Swaps in a nanobody against a polyhydroxyalkanoic acid system protein

The target is a polyhydroxyalkanoic acid system protein from a Planctomycetota bacterium, possibly one domain of it.

Target sequence: MAKVPLDGLRIEVPHAASSAEVAGRLEAFAQDMAQNKFREWGVSIVRHGETHLQLAGRRDGTHFDAEVRAEDRRAVVSLTGSIELSRLKLTLAGGVQGVRRRVEDELAATLREHLA

Starting nanobody, the first reference: QVQLQESGGGLVQAGGSLRLSCAASGSTRGINLMGWYRQAPGKQRELVAHSDRTGLTAYADSVKGRFTISRDNAKNTVYLQMNSLKPEDTAVYYCNAENFHNVLTPEEYWGQGTQVTVSS

Every structure and every verdict on binding here comes from computation, not from measurement. Residues are numbered sequentially along each chain.

Does T105G, in the binder's CDR3, bring about stronger binding than that of the reference? No, the predicted binding weakens. T105 rests against the target's K37 and F38, and it hydrogen-bonds to the target's E106 through both its backbone and its side chain. G105 keeps only faint contact with K37, F38 and W41, and both bonds are gone. The likely reason is that glycine has no side chain to fill the space or to offer a polar group. The reference stays as it was.

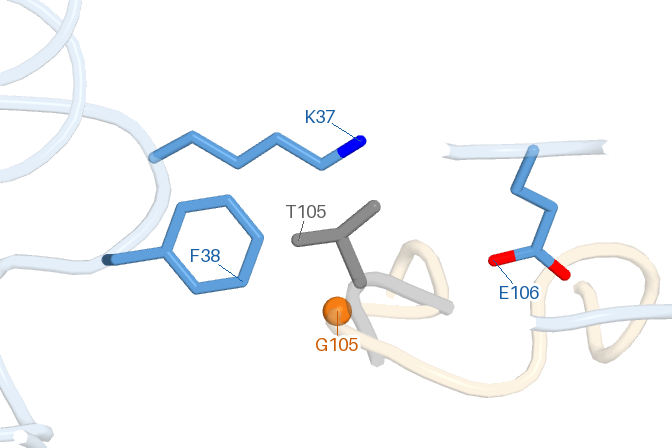
T105G near K37, F38 and E106 of the target, with the old side chain in gray, the new one in orange and the target's residues in blue. Only one of the repeated predictions is pictured each time, with dashes for its possible hydrogen bonds; the text goes by what most predictions agree on, which may be fewer bonds.

Is binding to the target preserved, improved or reduced following A58W in CDR2 together with L104P in CDR3? Reduced, and by a large margin in the prediction. In the reference, A58 only grazes the target's L88, while L104 lies against V103, E106 and L107 and bonds to E106 through its backbone. For the variant, the model finds no placement it can trust, so there are no new contacts to read. Proline stiffens a backbone, which may disturb the loop at 104, but the large tryptophan arrives at the same time and the blame can't be divided. The reference is unchanged.

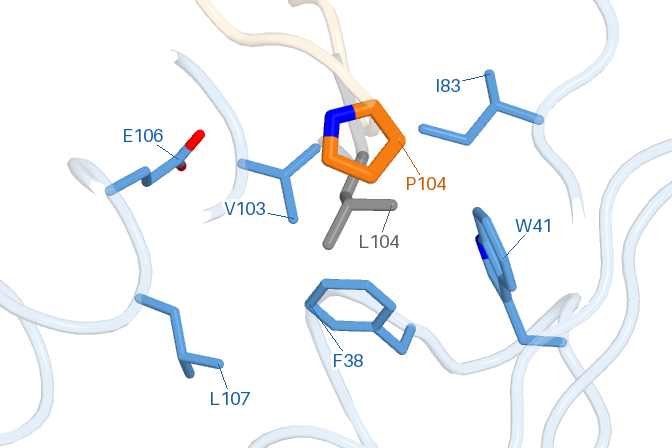
L104P near F38, W41, I83, V103, E106 and L107 of the target.

Does pairing T57A in CDR2 with F100L in CDR3 strengthen or weaken the complex with the target? It weakens it greatly, by prediction. Position 57 lightly touches the target's L88 before and after. L100 still covers K89 and L92, as F100 did, and its backbone gains a hydrogen bond to R102. In exchange, the backbone of the binder's H101 loses its own bond to R102, and the binder's V103 leaves the target's V99. These changes look too modest to account for so large a fall, and the pair doesn't say which swap matters. The reference still stands.

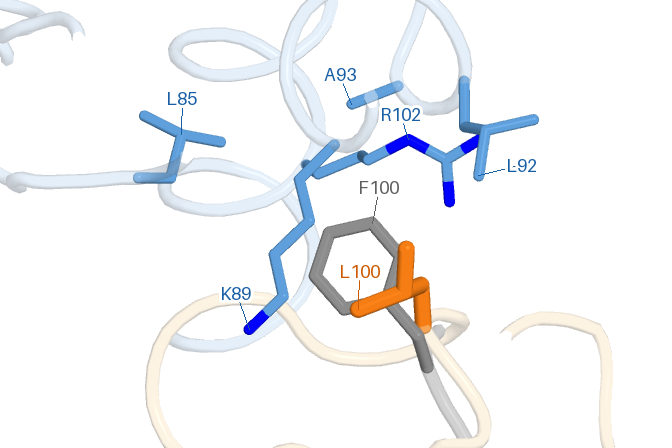
F100L near L85, K89, L92, A93 and R102 of the target.

What change in predicted affinity results from L104T, in CDR3? Predicted affinity rises. T104 gives up the target's L107 but stays against V103 and E106 and keeps its backbone bond to E106. It also adds a side-chain hydrogen bond to that same E106. A polar hydroxyl probably suits a charged glutamate better than leucine's greasy side chain does. There is a cost next door, where the binder's V103 loses contact with the target's I83, V99 and V103. This variant becomes the reference, so T104 is carried forward.

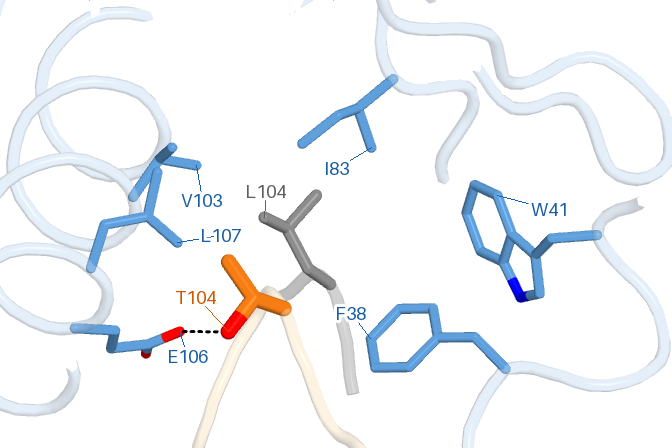
L104T near F38, W41, I83, V103, E106 and L107 of the target.

Does V103F, one step back along CDR3, impair binding of this binder to the target? Yes, binding is badly impaired in the prediction. V103 now touches R102 and holds E106 through its backbone. F103 keeps that bond and reaches more of the target: I83, L85, A93, V99 and R102. More contact, then, yet a much poorer result. The contacts don't explain it, though the larger ring may cost more to accommodate than it returns. The reference keeps its valine.

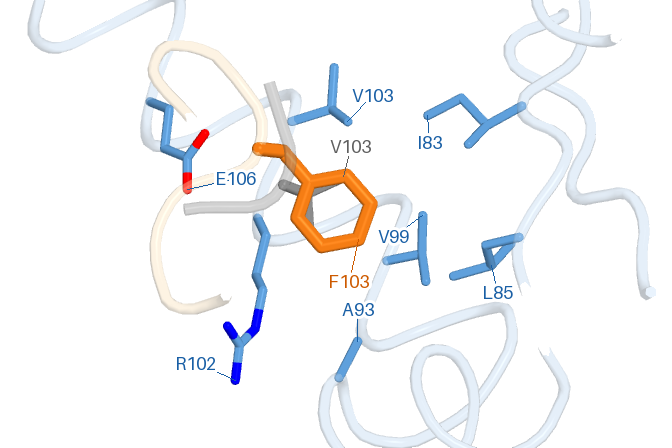
V103F near I83, L85, A93, V99, R102 and E106 of the target, with the target's V103 also drawn.

Do T57Q in CDR2 and V103A in CDR3 together bring about stronger binding than that of the reference? No, predicted binding falls sharply. T57 makes only light contact with the target's L88, whereas V103 touches R102 and bonds to E106 through its backbone. The model can't place this variant with confidence, so the fate of those contacts is unknown. Alanine is smaller than valine and may leave a gap, but the swap at 57 could matter as well. The reference remains.

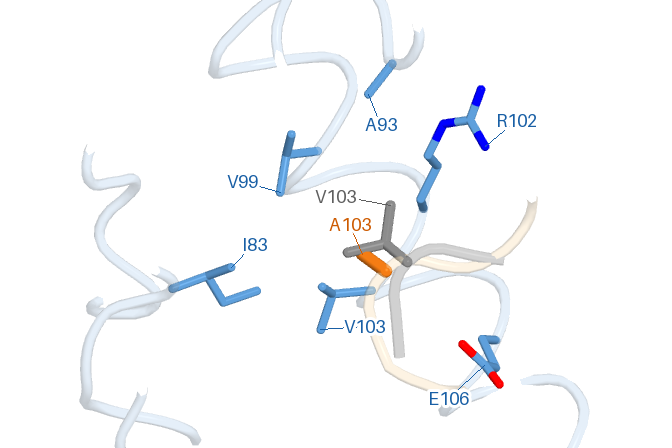
V103A near I83, A93, V99, R102, V103 and E106 of the target.

Is binding to the target preserved, improved or reduced following L56I in CDR2 with F100L in CDR3? Much reduced, according to the prediction. I56 rests on the target's L88 just as L56 did. L100 covers K89 and L92 as F100 did, and gains a backbone hydrogen bond to R102. On contacts alone this variant looks no poorer than the reference, so they don't explain the drop, nor do they say which swap is responsible. Neither swap is kept.

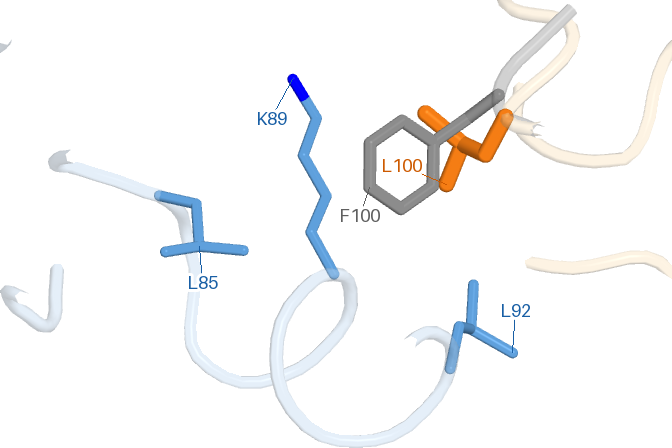
F100L near L85, K89 and L92 of the target.

Do E98Y and F100Y, both in CDR3, strengthen or weaken the complex with the target? They weaken it heavily in the model. E98 forms a salt bridge with the target's K89, and F100 lies over K89 and L92. With both replaced, no dependable pose emerges. Tyrosine carries no negative charge to pair with the lysine, which is a plausible part of the trouble, but F100Y comes along with it and neither swap is isolated. The reference holds.

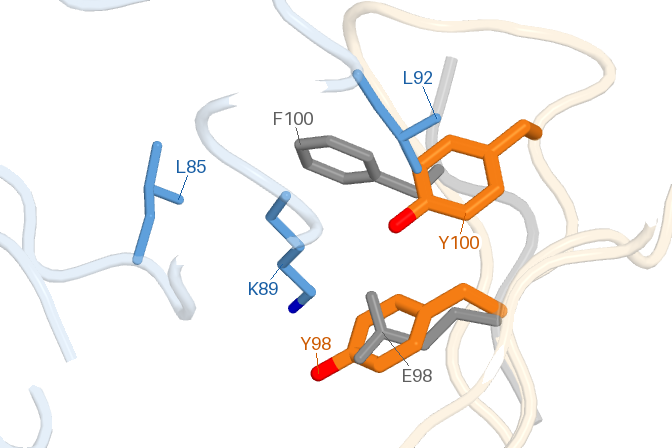
E98Y and F100Y laid onto the reference's pose, near L85, K89 and L92 of the target.

What change in predicted affinity results from F100L on its own? Predicted affinity falls a long way. L100 still meets the target's K89 but loses L92, and the backbone bond from the binder's H101 to R102 disappears. Leucine is smaller and has no aromatic ring, so it probably covers this patch less well. Here the swap is isolated: it does great harm alone, enough to account for a large fall in both earlier pairs that contained it. T57A and L56I therefore remain unjudged. F100 stays in the reference.

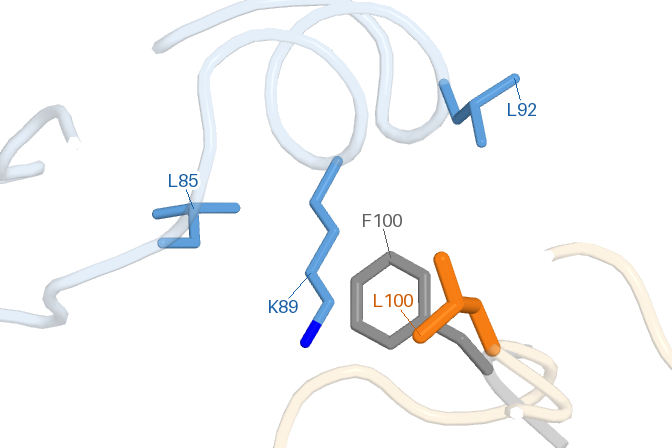
F100L, as a single swap, near L85, K89 and L92 of the target.

Does H101Y, the next residue in CDR3, impair binding of this binder to the target? Yes, the prediction has binding impaired, though less severely than with F100L. H101 bonds to the target's R102 through its backbone, and Y101 does the same. The contacts list nothing for either side chain, so they leave the loss unexplained. Perhaps the bulkier tyrosine is harder to fit. The reference retains its histidine.

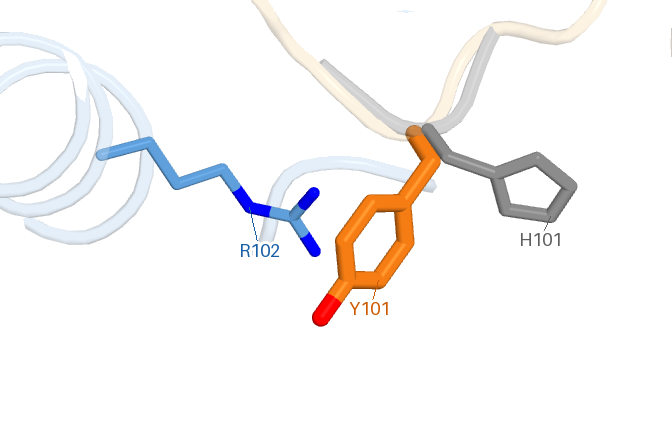
H101Y near R102 of the target.

Do D52F in CDR2 and V103Y in CDR3 bring about stronger binding than that of the reference? No, predicted binding is far weaker. D52 sits against the target's L88, while V103 touches R102 and holds E106 through its backbone. The variant has no pose worth trusting. Both swaps put in a large aromatic side chain, and the size of V103Y is a reasonable suspect because V103F alone also fares far worse. Still, D52F hasn't been tested separately. The reference is untouched.

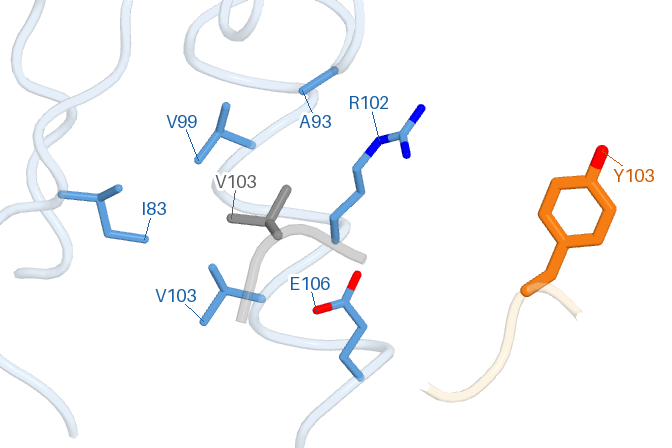
V103Y laid onto the reference's pose, near I83, A93, V99, R102, V103 and E106 of the target.

Is binding to the target preserved, improved or reduced following H50P, in CDR2? Strongly reduced, by prediction. H50 hydrogen-bonds to the target's S86 and lies against L88 and K89. P50 touches L88 and L92 but has no polar side chain to replace that bond, which is a likely part of the loss. The whole binder also sits differently. L33 and L56 both let go of L88, and L33 loses L92 too. The new placement brings L47 to L88, T105 to W41 and E108 into a salt bridge with K89, but these don't rescue the prediction. H50 stays.

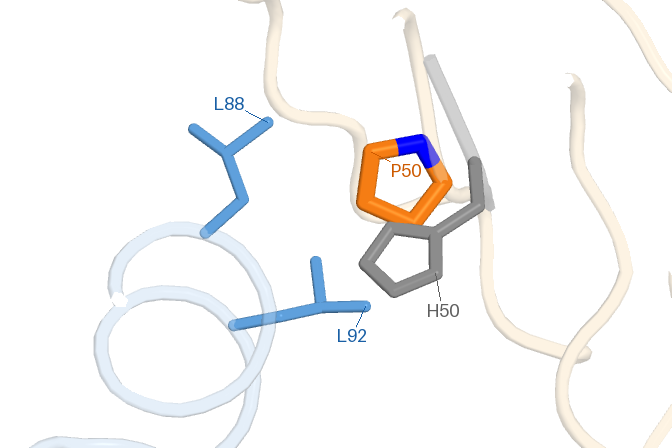
H50P near L88 and L92 of the target, with the old binder laid onto the new pose.

Does combining A58F in CDR2 with N102S in CDR3 strengthen or weaken the complex with the target? It strengthens it, the model predicts. A58 only brushed the target's L88, whereas F58 settles against M1 and S86. N102 rested on E106, and S102 hydrogen-bonds to it instead. Elsewhere, the binder's R45 gains a salt bridge with D60 and H50 gains contact with S86, while H101 loses its backbone bond to R102. The larger, greasy phenylalanine probably finds a partner in M1, but the two swaps share the credit. Both are carried into the new reference.

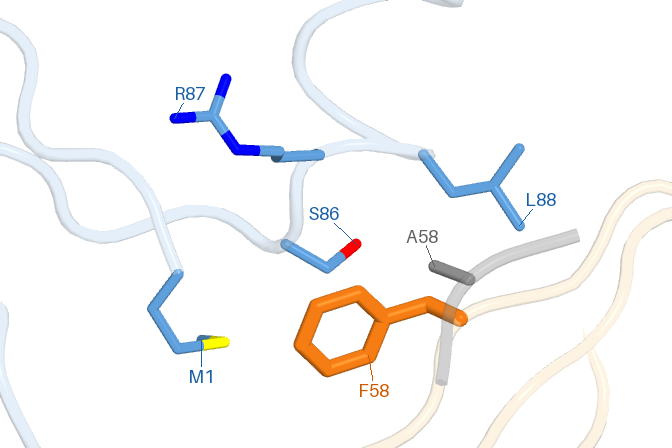
A58F near M1, S86, R87 and L88 of the target.

What change in predicted affinity results from P106T, in CDR3? Predicted affinity drops steeply. P106 makes a backbone hydrogen bond to the target's K37, and T106 makes no lasting contact at all. The backbone of H101 regains its bond to R102, but the binder's E108 ends up near the target's E40, negative beside negative. Threonine lacks proline's stiffness, so the loop may no longer be held in a shape that reaches K37. P106 is kept.

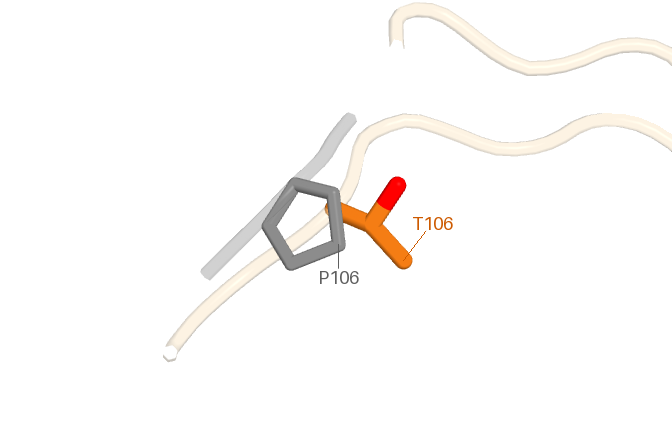
P106T, with no target residue close enough to be drawn.

Does P106E impair binding of this binder to the target? Yes, and severely, in the prediction. The backbone bond to K37 is lost again. One might expect a glutamate to attract that lysine, but E106 of the binder finds no stable partner. R45 loses its salt bridge with D60, though it also moves away from the like-charged R59. V103 leaves R102, while H101 regains its backbone bond there. The loss of proline's stiffness fits this result as well as the threonine one. The reference doesn't change.

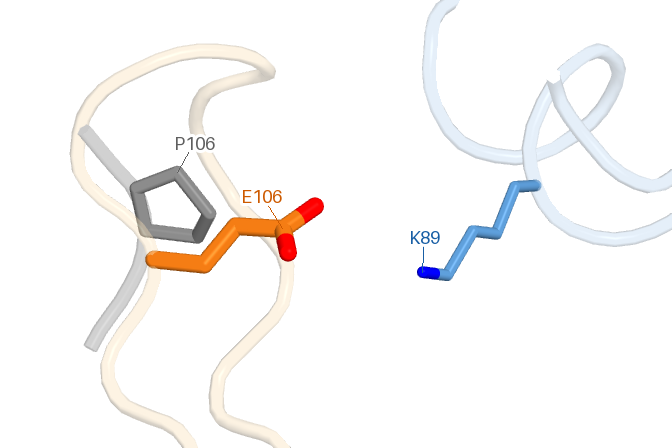
P106E near K89 of the target.

Do F100P and T104L, both in CDR3, bring about stronger binding than that of the reference? No, the predicted binding is much weaker. F100 covers the target's K89, L92 and A93, but P100 merely comes near R102. L104 regains L107 and keeps V103, E106 and the backbone bond, yet gives up the side-chain bond to E106. R45 also loses its salt bridge with D60. Proline has no aromatic ring to cover the patch under F100, which may be much of the problem, though the pair leaves the shares unsettled. F100 and T104 both remain.

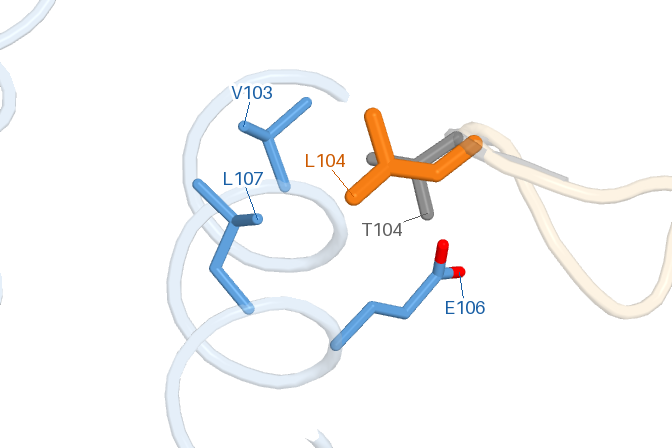
T104L near V103, E106 and L107 of the target.

Is binding to the target preserved, improved or reduced following T105I, in CDR3? Reduced, in the model's estimate. T105 touches the target's K37 and F38, and I105 touches both and adds M33. The extra contact doesn't bring a better prediction, so contacts alone don't explain it. Isoleucine, like the glycine tried here earlier, lacks threonine's hydroxyl, and that polar group may be worth having beside a lysine. T105 stays.

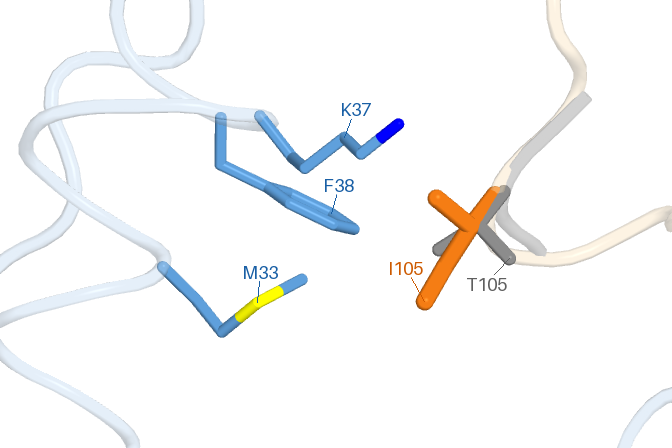
T105I near M33, K37 and F38 of the target.

Does E98R, in CDR3, strengthen or weaken the complex with the target? It weakens it greatly, by prediction. E98 forms a salt bridge with the target's K89. R98 would set a positive charge where that lysine already supplies one, and repulsion is the probable reason that no reliable pose appears. The reference keeps its glutamate.

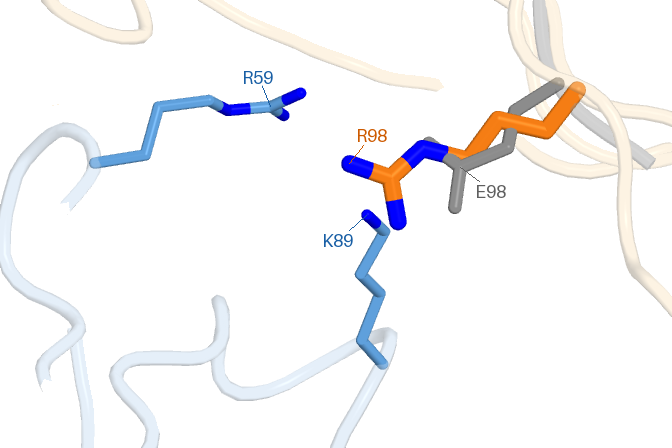
E98R laid onto the reference's pose, near R59 and K89 of the target.

The best design overall is therefore the variant carrying L104T, A58F and N102S, which is predicted to bind better than the starting nanobody.

Best design: QVQLQESGGGLVQAGGSLRLSCAASGSTRGINLMGWYRQAPGKQRELVAHSDRTGLTFYADSVKGRFTISRDNAKNTVYLQMNSLKPEDTAVYYCNAENFHSVTTPEEYWGQGTQVTVSS

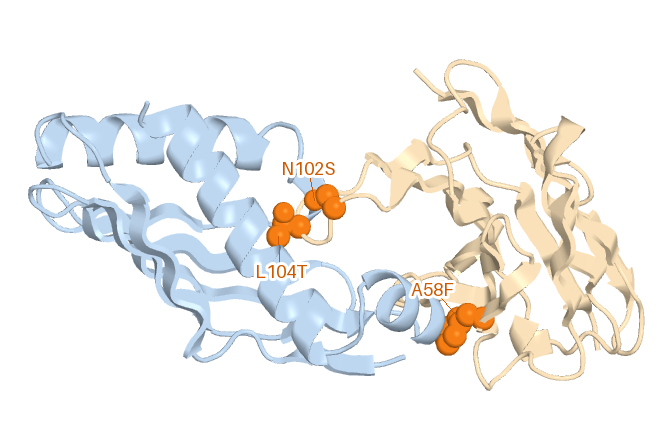
The whole complex, with the target in pale blue, the binder in pale orange, and the side chains at 58, 102 and 104 as orange spheres.

What does this target want from a binder? The predictions favor a CDR3 that does most of the work. At 98 they favor a negative charge to meet K89, since the reversed charge fares far worse. At 100 they favor phenylalanine over K89 and L92: leucine alone is much poorer, and tyrosine and proline fail in pairs that don't isolate them.

Around the target's E106, small polar side chains look well suited. Threonine at 104 is the clearest case, and serine at 102 is promising, though it was only tried alongside A58F. At 103, valine is favored. Phenylalanine is too costly there despite its added contacts, while alanine and tyrosine appear only in losing pairs. Threonine at 105 and proline at 106 are each favored over both replacements tried, and histidine at 101 over tyrosine.

In CDR2, the predictions favor histidine at 50, near S86, over proline. Phenylalanine at 58, against M1 and S86, looks helpful but shares its credit with N102S. Positions 52, 56 and 57 changed only in pairs, so their own preferences stay open.

What to avoid, then, is positive charge facing K89, loss of the aromatic ring at 100, and loss of the proline at 106. Nor should contacts simply be counted: V103F and T105I both touch more of the target and are still predicted to bind less well.